The target is a PDZ domain of glutamate receptor-interacting protein 1 from Rattus norvegicus, with the sequence: LVEVAKTPGASLGVALTTSVCCNKQVIVIDKIKSASIADRCGALHVGDHILSIDGTSMEYCTLAEATQFLANTTDQVKLEILPHH

Its site spans strands, loops and one face of a helix, mixing nonpolar patches with exposed glutamates. The binder is an antibody Fv whose starting sequence is: VH: QVQLVQSGAEVKKPGASVKVSCKASGYTFTRSEMNWMRQAPGQGLEWMGWIRPFSGRAKYADKFQGRVTFTLDTSISTAYMELSRLRSDDTAVYYCARLPTRTSSDDYWGQGTLVTVSS VL: DVVMTQSPLSLPVTLGQPASISCRSSQSLVDYIGIISLHWYLQKPGQSPQLLIYKASNRASGVPDRFSGSGSGTDFTLKISRVEAEDVGVYYCMQDLEQPLTFGQGTKLEIK

This is the structural model for those sequences.
Amino acid sequence: LVEVAKTPGASLGVALTTSVCCNKQVIVIDKIKSASIADRCGALHVGDHILSIDGTSMEYCTLAEATQFLANTTDQVKLEILPHH
Amino acid sequence: QVQLVQSGAEVKKPGASVKVSCKASGYTFTRSEMNWMRQAPGQGLEWMGWIRPFSGRAKYADKFQGRVTFTLDTSISTAYMELSRLRSDDTAVYYCARLPTRTSSDDYWGQGTLVTVSS
Amino acid sequence: DVVMTQSPLSLPVTLGQPASISCRSSQSLVDYIGIISLHWYLQKPGQSPQLLIYKASNRASGVPDRFSGSGSGTDFTLKISRVEAEDVGVYYCMQDLEQPLTFGQGTKLEIK
């Protein structure tokens, strides 16, 4: 579980993509913007799988749904991640 | 406390449609998929699909694709399942449920709605 | 579709004795992160199903410790160490690794 505080309306600086793992589509961190909240936090890395956002499971989520849900977070974001490797 | 309360029993003729409601309380409606299952008399459980309240997107089991529609009214925290072109083998108890996920052990079922299809 | 096969389908048990129910899946239920996507439900007469065991071996909230689950891969077992009258009903295993979600045929537990 990773908790990140942010200013309401501010971006974490994370771009998402999909990947296929074991014939399942998963939500993965694609890019972390330099000097962003996510970059300075140090707990998030490119290639990490996102299992949930604020308690909402990403299982069977489309990329659009996941991106929208992450964008709609407010002053704190709780992420459950599976580190790559 | 979490509750899922379903609409009452229905008797329908073949060819008709039925719409079952499922009103949720005690949790944030938009955070969890709502699943629909059915159970024919004396038989086991069969998954029909789910709807994700956050986006409105639904997934239907292939068997029901084209006959079932899941909808929502988020203002009253209610999910609906509509099954069309009813046949006698659609006679069953229909359940809405919030099921466990990879990251949650939450499990809550409605009380069930008997739909009887007879000529 | 993942086929779930339970045995026995009928299980008469003397009060206070142990009971064991087997569930076999047509493919491994271990997902890519190591979570076992197998759950056990009890449907008591006239009631909706209720979760007993999630992810093969974890007891759901409020479930007595006489219930235990075990197994991985394709073979799973639900055990009741001492059957009580309130345990009567139909037990189902369910997998949620693949859609459609599928249930076993059910095991009807009765007191003899």
């Amino acid at each position: 579980l990773v908790e990140v505080a942010k200013t309401p309306g501010a971006s974490l600086g994370v771009a998402l993509t999909t990947s296929v793992c074991c014939n399942k589509q998963v939500i993965v961190i694609d890019k972390i913007k330099s000097a962003s909240i996510a970059d300075r936090c140090g707990a998030l890395h490119v290639g990490d799988h996102i299992l949930s956002i604020d308690g909402t499971s990403m299982e069977y989520c489309t990329l659009a749904e996941a991106t929208q849900f992450l964008a709609n977070t407010t002053d704190q974001v709780k992420l459950e991640i599976l580190p790559h490797h | 406390q979490v509750q899922l309360v379903q609409s009452g029993a229905e008797v329908k003729k073949p060819g008709a449609s039925v719409k079952v409601s499922c009103k949720a309380s005690g949790y944030t409606f938009t955070r969890s998929e709502m699943n629909w299952m059915r159970q024919a008399p004396g038989q086991g459980l069969e998954w029909m699909g789910w709807i994700r309240p956050f986006s409105g997107r639904a997934k239907y089991a292939d068997k029901f694709q084209g006959r079932v529609t899941f909808t929502l009214d988020t203002s009253i925290s209610t999910a609906y399942m509509e099954l069309s072109r009813l046949r006698s083998d659609d006679t069953a108890v229909y359940y809405c449920a919030r099921l466990p996920t990879r990251t949650s052990s939450d499990d809550y079922w409605g009380q069930g709605t008997l739909v009887t299809v007879s000529s | 579709d993942v086929v779930m096969t339970q045995s026995p389908l009928s299980l008469p048990v003397t009060l206070g004795q142990p009971a064991s129910i087997s569930c076999r899946s047509s493919q491994s239920l271990v997902d890519y992160i190591g979570i076992i996507s197998l759950h056990w439900y009890l449907q008591k007469p006239g009631q909706s199903p209720q979760l007993l065991i999630y992810k093969a071996s974890n007891r759901a909230s409020g479930v007595p410790d006489r219930f235990s689950g075990s197994g991985s891969g394709t073979d799973f077992t639900l055990k009741i160490s001492r059957v009580e009258a309130e345990d009567v009903g139909v037990y189902y295993c369910m997998q949620d690794l693949e859609q459609p979600l599928t249930f076993g045929q059910g095991t009807k537990l009765e007191i003899k």

Numbering runs sequentially along each chain, and binder residues are marked VH or VL. All structures and binding effects described here are predicted by computation and have not been measured.

In the starting design, VH CDR2 meets the target helix at E65 and F69, along with the preceding loop from E59 to T62. VH CDR3 reaches target L51, S57 and E59, VL CDR1 covers the patch around target C21, V26 and H49, and VL CDR3 lies by target K24 and Y60.

The first trial changes E to Q at position 98 of VL, and the variant is predicted to bind about as tightly as the start, which remains the working design. The glutamate only grazes target K24, and the glutamine only grazes target Y60. VH R102 also comes near the like charge of target K24, at no evident cost.

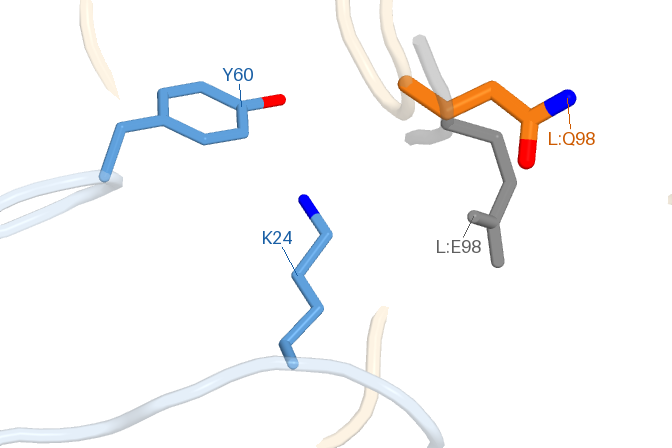
E to Q at VL position 98, with the old side chain in gray, the new one in orange, and target K24 and Y60 in blue. Here and below, any dashes link polar atoms that lie close in one sampled model; only those that persist from model to model count as bonds in the text.

With F to E at position 54 of VH, the binder is predicted to underperform the working design. The phenylalanine rests against E65 and F69 of the target helix. The variant cannot be placed reliably, so its contacts are unknown, but a carboxylate is plausibly a poor partner for an aromatic ring and another acid.

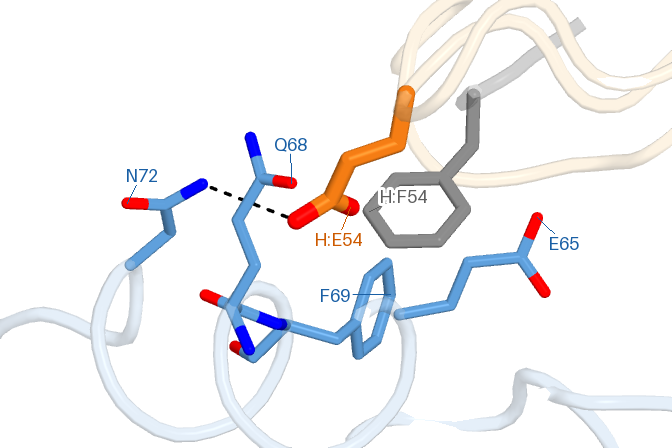
F to E at VH position 54, with target E65, Q68, F69 and N72.

Changing Y to T at position 32 of VL seems to diminish predicted affinity. The tyrosine covers target C21, C22, V26 and H49 and hydrogen bonds to the histidine. Again no dependable bound structure emerges, although threonine is probably too short to span this largely nonpolar patch.

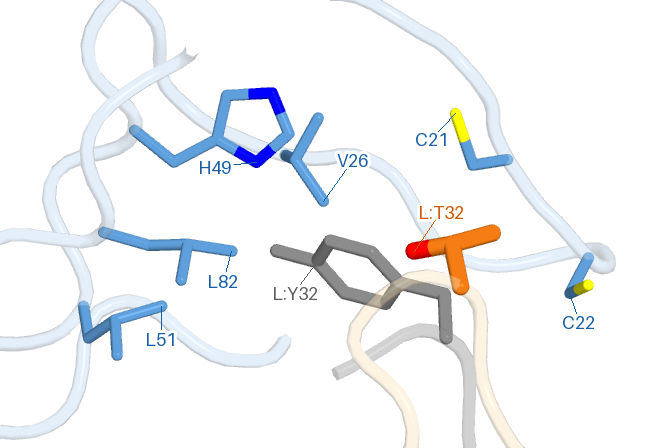
Y to T at VL position 32, with target C21, C22, V26 and H49.

Modeling suggests that, upon S to R at position 37 of VL, the binder gains affinity. The serine has no lasting contact with the target, whereas the arginine forms a salt bridge with target E59. Its length and positive charge appear to give this loop glutamate a partner in addition to VH R102. The replacement enters the working design.

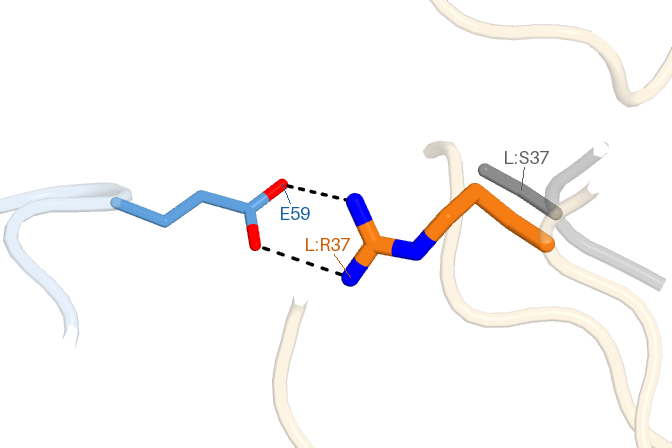
S to R at VL position 37, with target E59.

Carrying D to N at position 96 and E to Q at position 98, both in VL, the binder is essentially unchanged in predicted binding. Acid or amide, VL position 96 only brushes target E59 and Y60, while VL position 98 stays near target Y60 and loses a faint contact with K24. Neither charge seems to matter much here, and the pair is not kept.

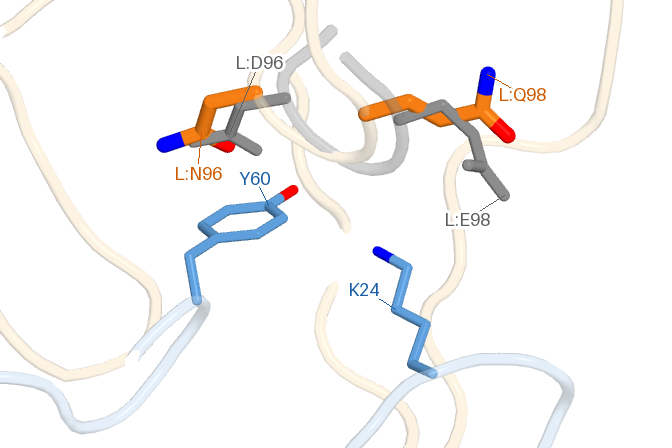
D to N at VL position 96 and E to Q at VL position 98, with target K24 and Y60.

After D to E at position 96 of VL, the modeled complex stays about as strong as before. The aspartate skirts target E59 and Y60, while the longer glutamate brings its charge close to E59. VH R102 gains a hydrogen bond to the backbone of target L51, which may offset any repulsion. The aspartate stays.

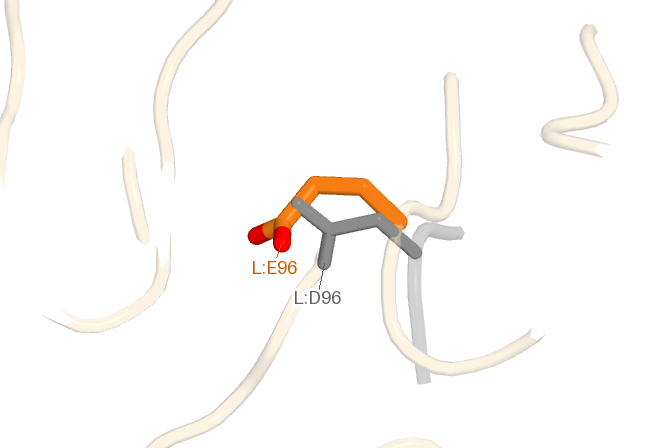
D to E at VL position 96, with no target residue near enough to be drawn.

The next trial changes R to K at position 31 of VH, and the variant is expected to bind about as tightly as the working design. Both residues lie against target F69 and hydrogen bond to target T56 through their own backbone, an interaction that needs no particular side chain. The lysine is not adopted.

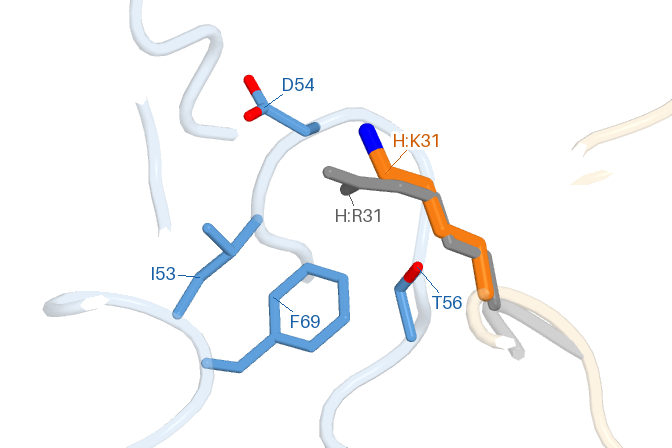
R to K at VH position 31, with target I53, D54, T56 and F69.

A binder combining Y to R at position 32 and D to L at position 96, both in VL, falls short of the working design in predicted binding. The arginine still covers target C21, C22 and V26 and hydrogen bonds to H49, but no longer packs against that histidine. The leucine is as peripheral as the aspartate was, and a new salt bridge from VL E98 to target K24 does not make up the difference. Placing a charge on the nonpolar patch is the likelier cause, though the trial does not separate the replacements.

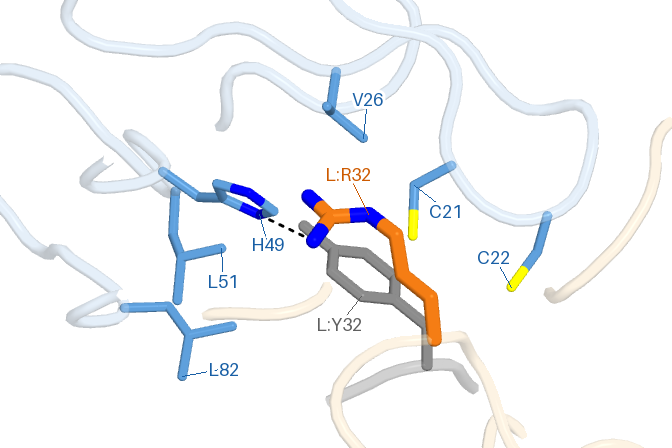
Y to R at VL position 32, with target C21, C22, V26 and H49.

Together, R to H at position 31 and R to F at position 52 of VH seem to enhance predicted affinity. The histidine preserves the contacts with target T56 and F69. At VH position 52, a salt bridge with target E65 and a hydrogen bond to the E59 backbone give way to packing against target T56, C61 and E65. A backbone hydrogen bond to target Y60 also passes from VL L97 to VL D96. Burying a ring between loop and helix may be worth more than polar contacts that compete with water, but neither replacement can be credited alone. Both are carried forward.

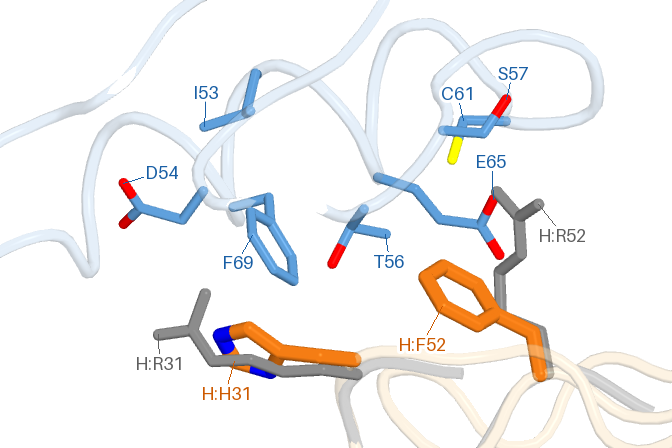
R to H at VH position 31 and R to F at VH position 52, with target T56, C61, E65 and F69.

Modeling indicates that, with E to F at position 33 of VH, the binder gains affinity. The glutamate scarcely reaches target Y60, whereas the phenylalanine settles against Y60 and C61, and VH F54 picks up contact with target E65. The gain probably reflects better nonpolar coverage of the loop, perhaps helped by removing an acid from an acidic neighborhood. This replacement joins the working design.

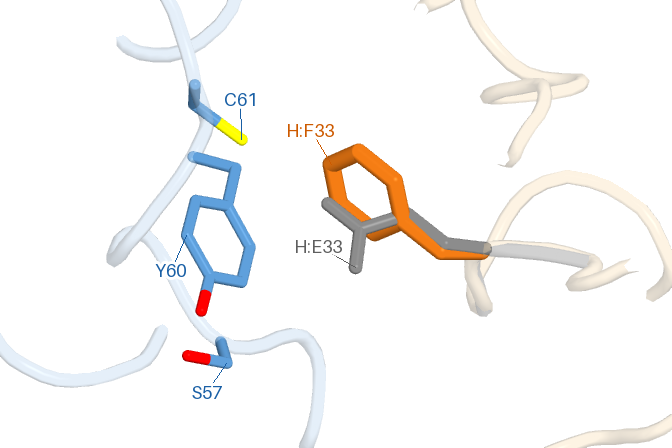
E to F at VH position 33, with target S57, Y60 and C61.

Carrying T to S at position 30 and R to L at position 57 of VH, the binder is impaired in predicted binding. Threonine and serine alike only graze target F69. The arginine, however, forms a salt bridge with target E65, hydrogen bonds to the Y60 backbone and leans on T62, while leucine offers only packing against E65. Among other shifts, VH R102 trades its salt bridge with target E59 for a backbone hydrogen bond. The lost polar contacts are the likely explanation, although neither replacement is tested alone.

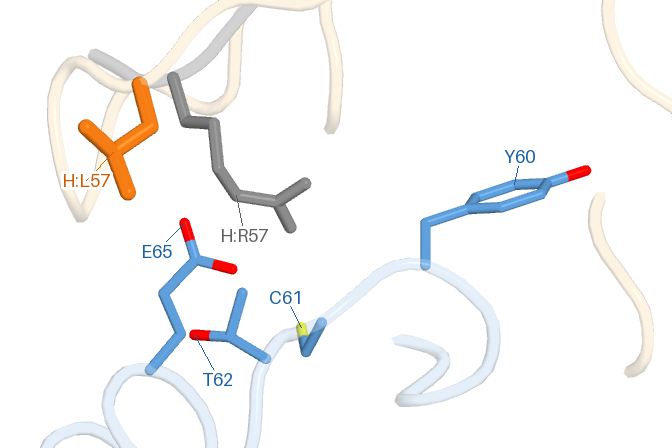
R to L at VH position 57, with target Y60, C61, T62 and E65.

Following R to M at position 102 of VH, the complex keeps roughly its computed strength. Methionine gives up the salt bridge with target E59 but still lies along that residue and adds contact with target L51. This packing may balance the lost bridge and other losses at target S52, Y60 and K24, especially as VL R37 still pairs with E59. The working design retains the arginine.

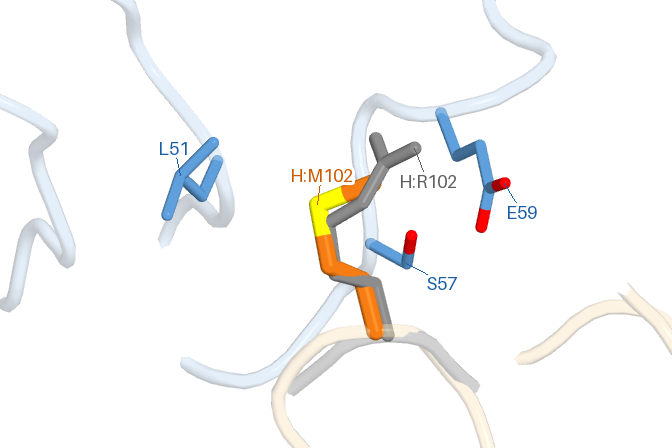
R to M at VH position 102, with target L51, S57 and E59.

The variant with F to L at position 54 of VH and R to N at position 37 of VL is predicted to bind far less tightly than the working design. Leucine touches target E65, Q68 and F69 as the phenylalanine does, though presumably over less area. Asparagine loses the salt bridge with target E59, and the bridge from VL E98 to target K24 also disappears. The earlier gain from VL R37 suggests that its removal explains part of the drop, while the leucine's share is unresolved.

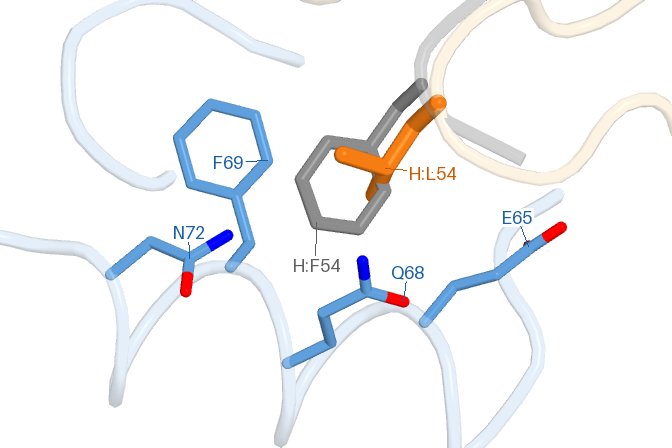
F to L at VH position 54, with target E65, Q68, F69 and N72.

With Y to L at position 32 of VL, the binder roughly matches the working design in predicted binding. Leucine loses both the packing and the hydrogen bond at target H49, but covers C21, C22 and V26 and reaches K24. Set beside threonine and arginine, this suggests that a sizeable, uncharged, hydrophobic side chain matters more than the hydrogen bond. The tyrosine is kept.

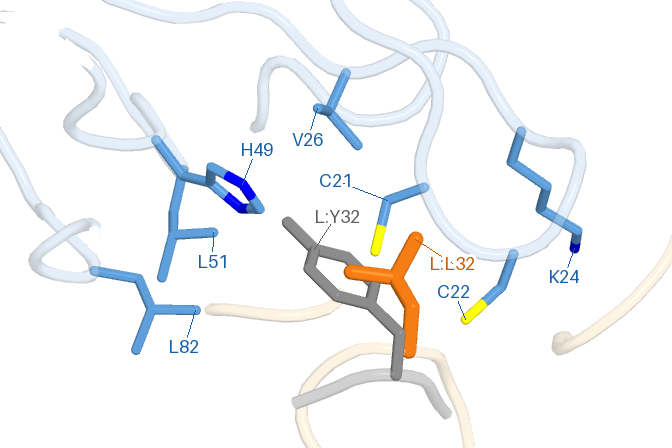
Y to L at VL position 32, with target C21, C22, K24, V26 and H49.

Combining F to D at position 52 and F to L at position 54 of VH seems to diminish predicted affinity sharply. The aspartate forfeits packing against target T56, C61 and E65 and sets a negative charge beside E65, and VL D96 loses its backbone hydrogen bond to target Y60. Lost burial and repulsion probably both contribute. The leucine again keeps its helix contacts, but it appears in both large losses and cannot be assumed harmless.

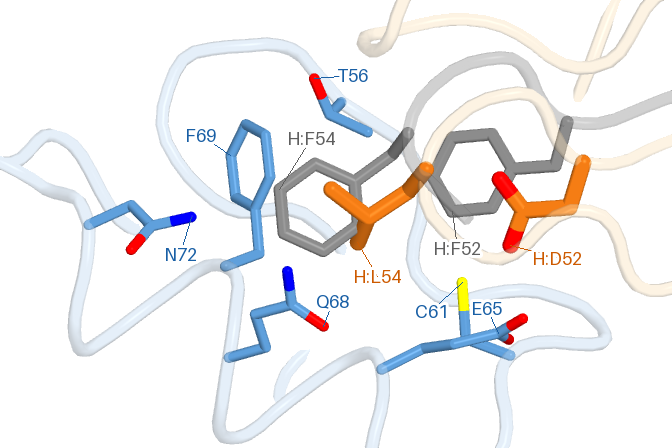
F to D at VH position 52 and F to L at VH position 54, with target T56, C61, E65, Q68 and F69.

The best design overall carries S to R at position 37 of VL and, in VH, R to H at position 31, E to F at position 33 and R to F at position 52. It has a confidently modeled interface and is predicted to bind far better than the start. Its sequence is: VH: QVQLVQSGAEVKKPGASVKVSCKASGYTFTHSFMNWMRQAPGQGLEWMGWIFPFSGRAKYADKFQGRVTFTLDTSISTAYMELSRLRSDDTAVYYCARLPTRTSSDDYWGQGTLVTVSS VL: DVVMTQSPLSLPVTLGQPASISCRSSQSLVDYIGIIRLHWYLQKPGQSPQLLIYKASNRASGVPDRFSGSGSGTDFTLKISRVEAEDVGVYYCMQDLEQPLTFGQGTKLEIK

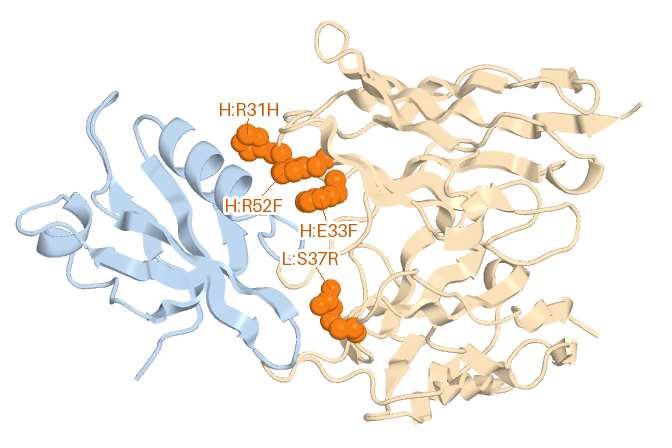
The whole final complex, with the target in pale blue, the binder in pale orange and the side chains that differ from the start as orange spheres.

For this target, the predictions favor aromatic packing flanked by positive charge. Phenylalanines at VH positions 33, 52 and 54 cover the surface running from target Y60 and C61 to the helix at E65 and F69, while arginines at VL position 37 and VH position 57 pair with target E59 and E65, respectively. VL position 32 is best served by a bulky hydrophobic residue, tyrosine or leucine, over target C21, C22 and V26. There is more latitude at VH positions 31 and 102, and conservative replacements at VL positions 96 and 98 change little. The predictions disfavor acids at VH positions 52 and 54, a small or charged residue at VL position 32, and removal of either flanking arginine, although several of these cautions rest on paired replacements.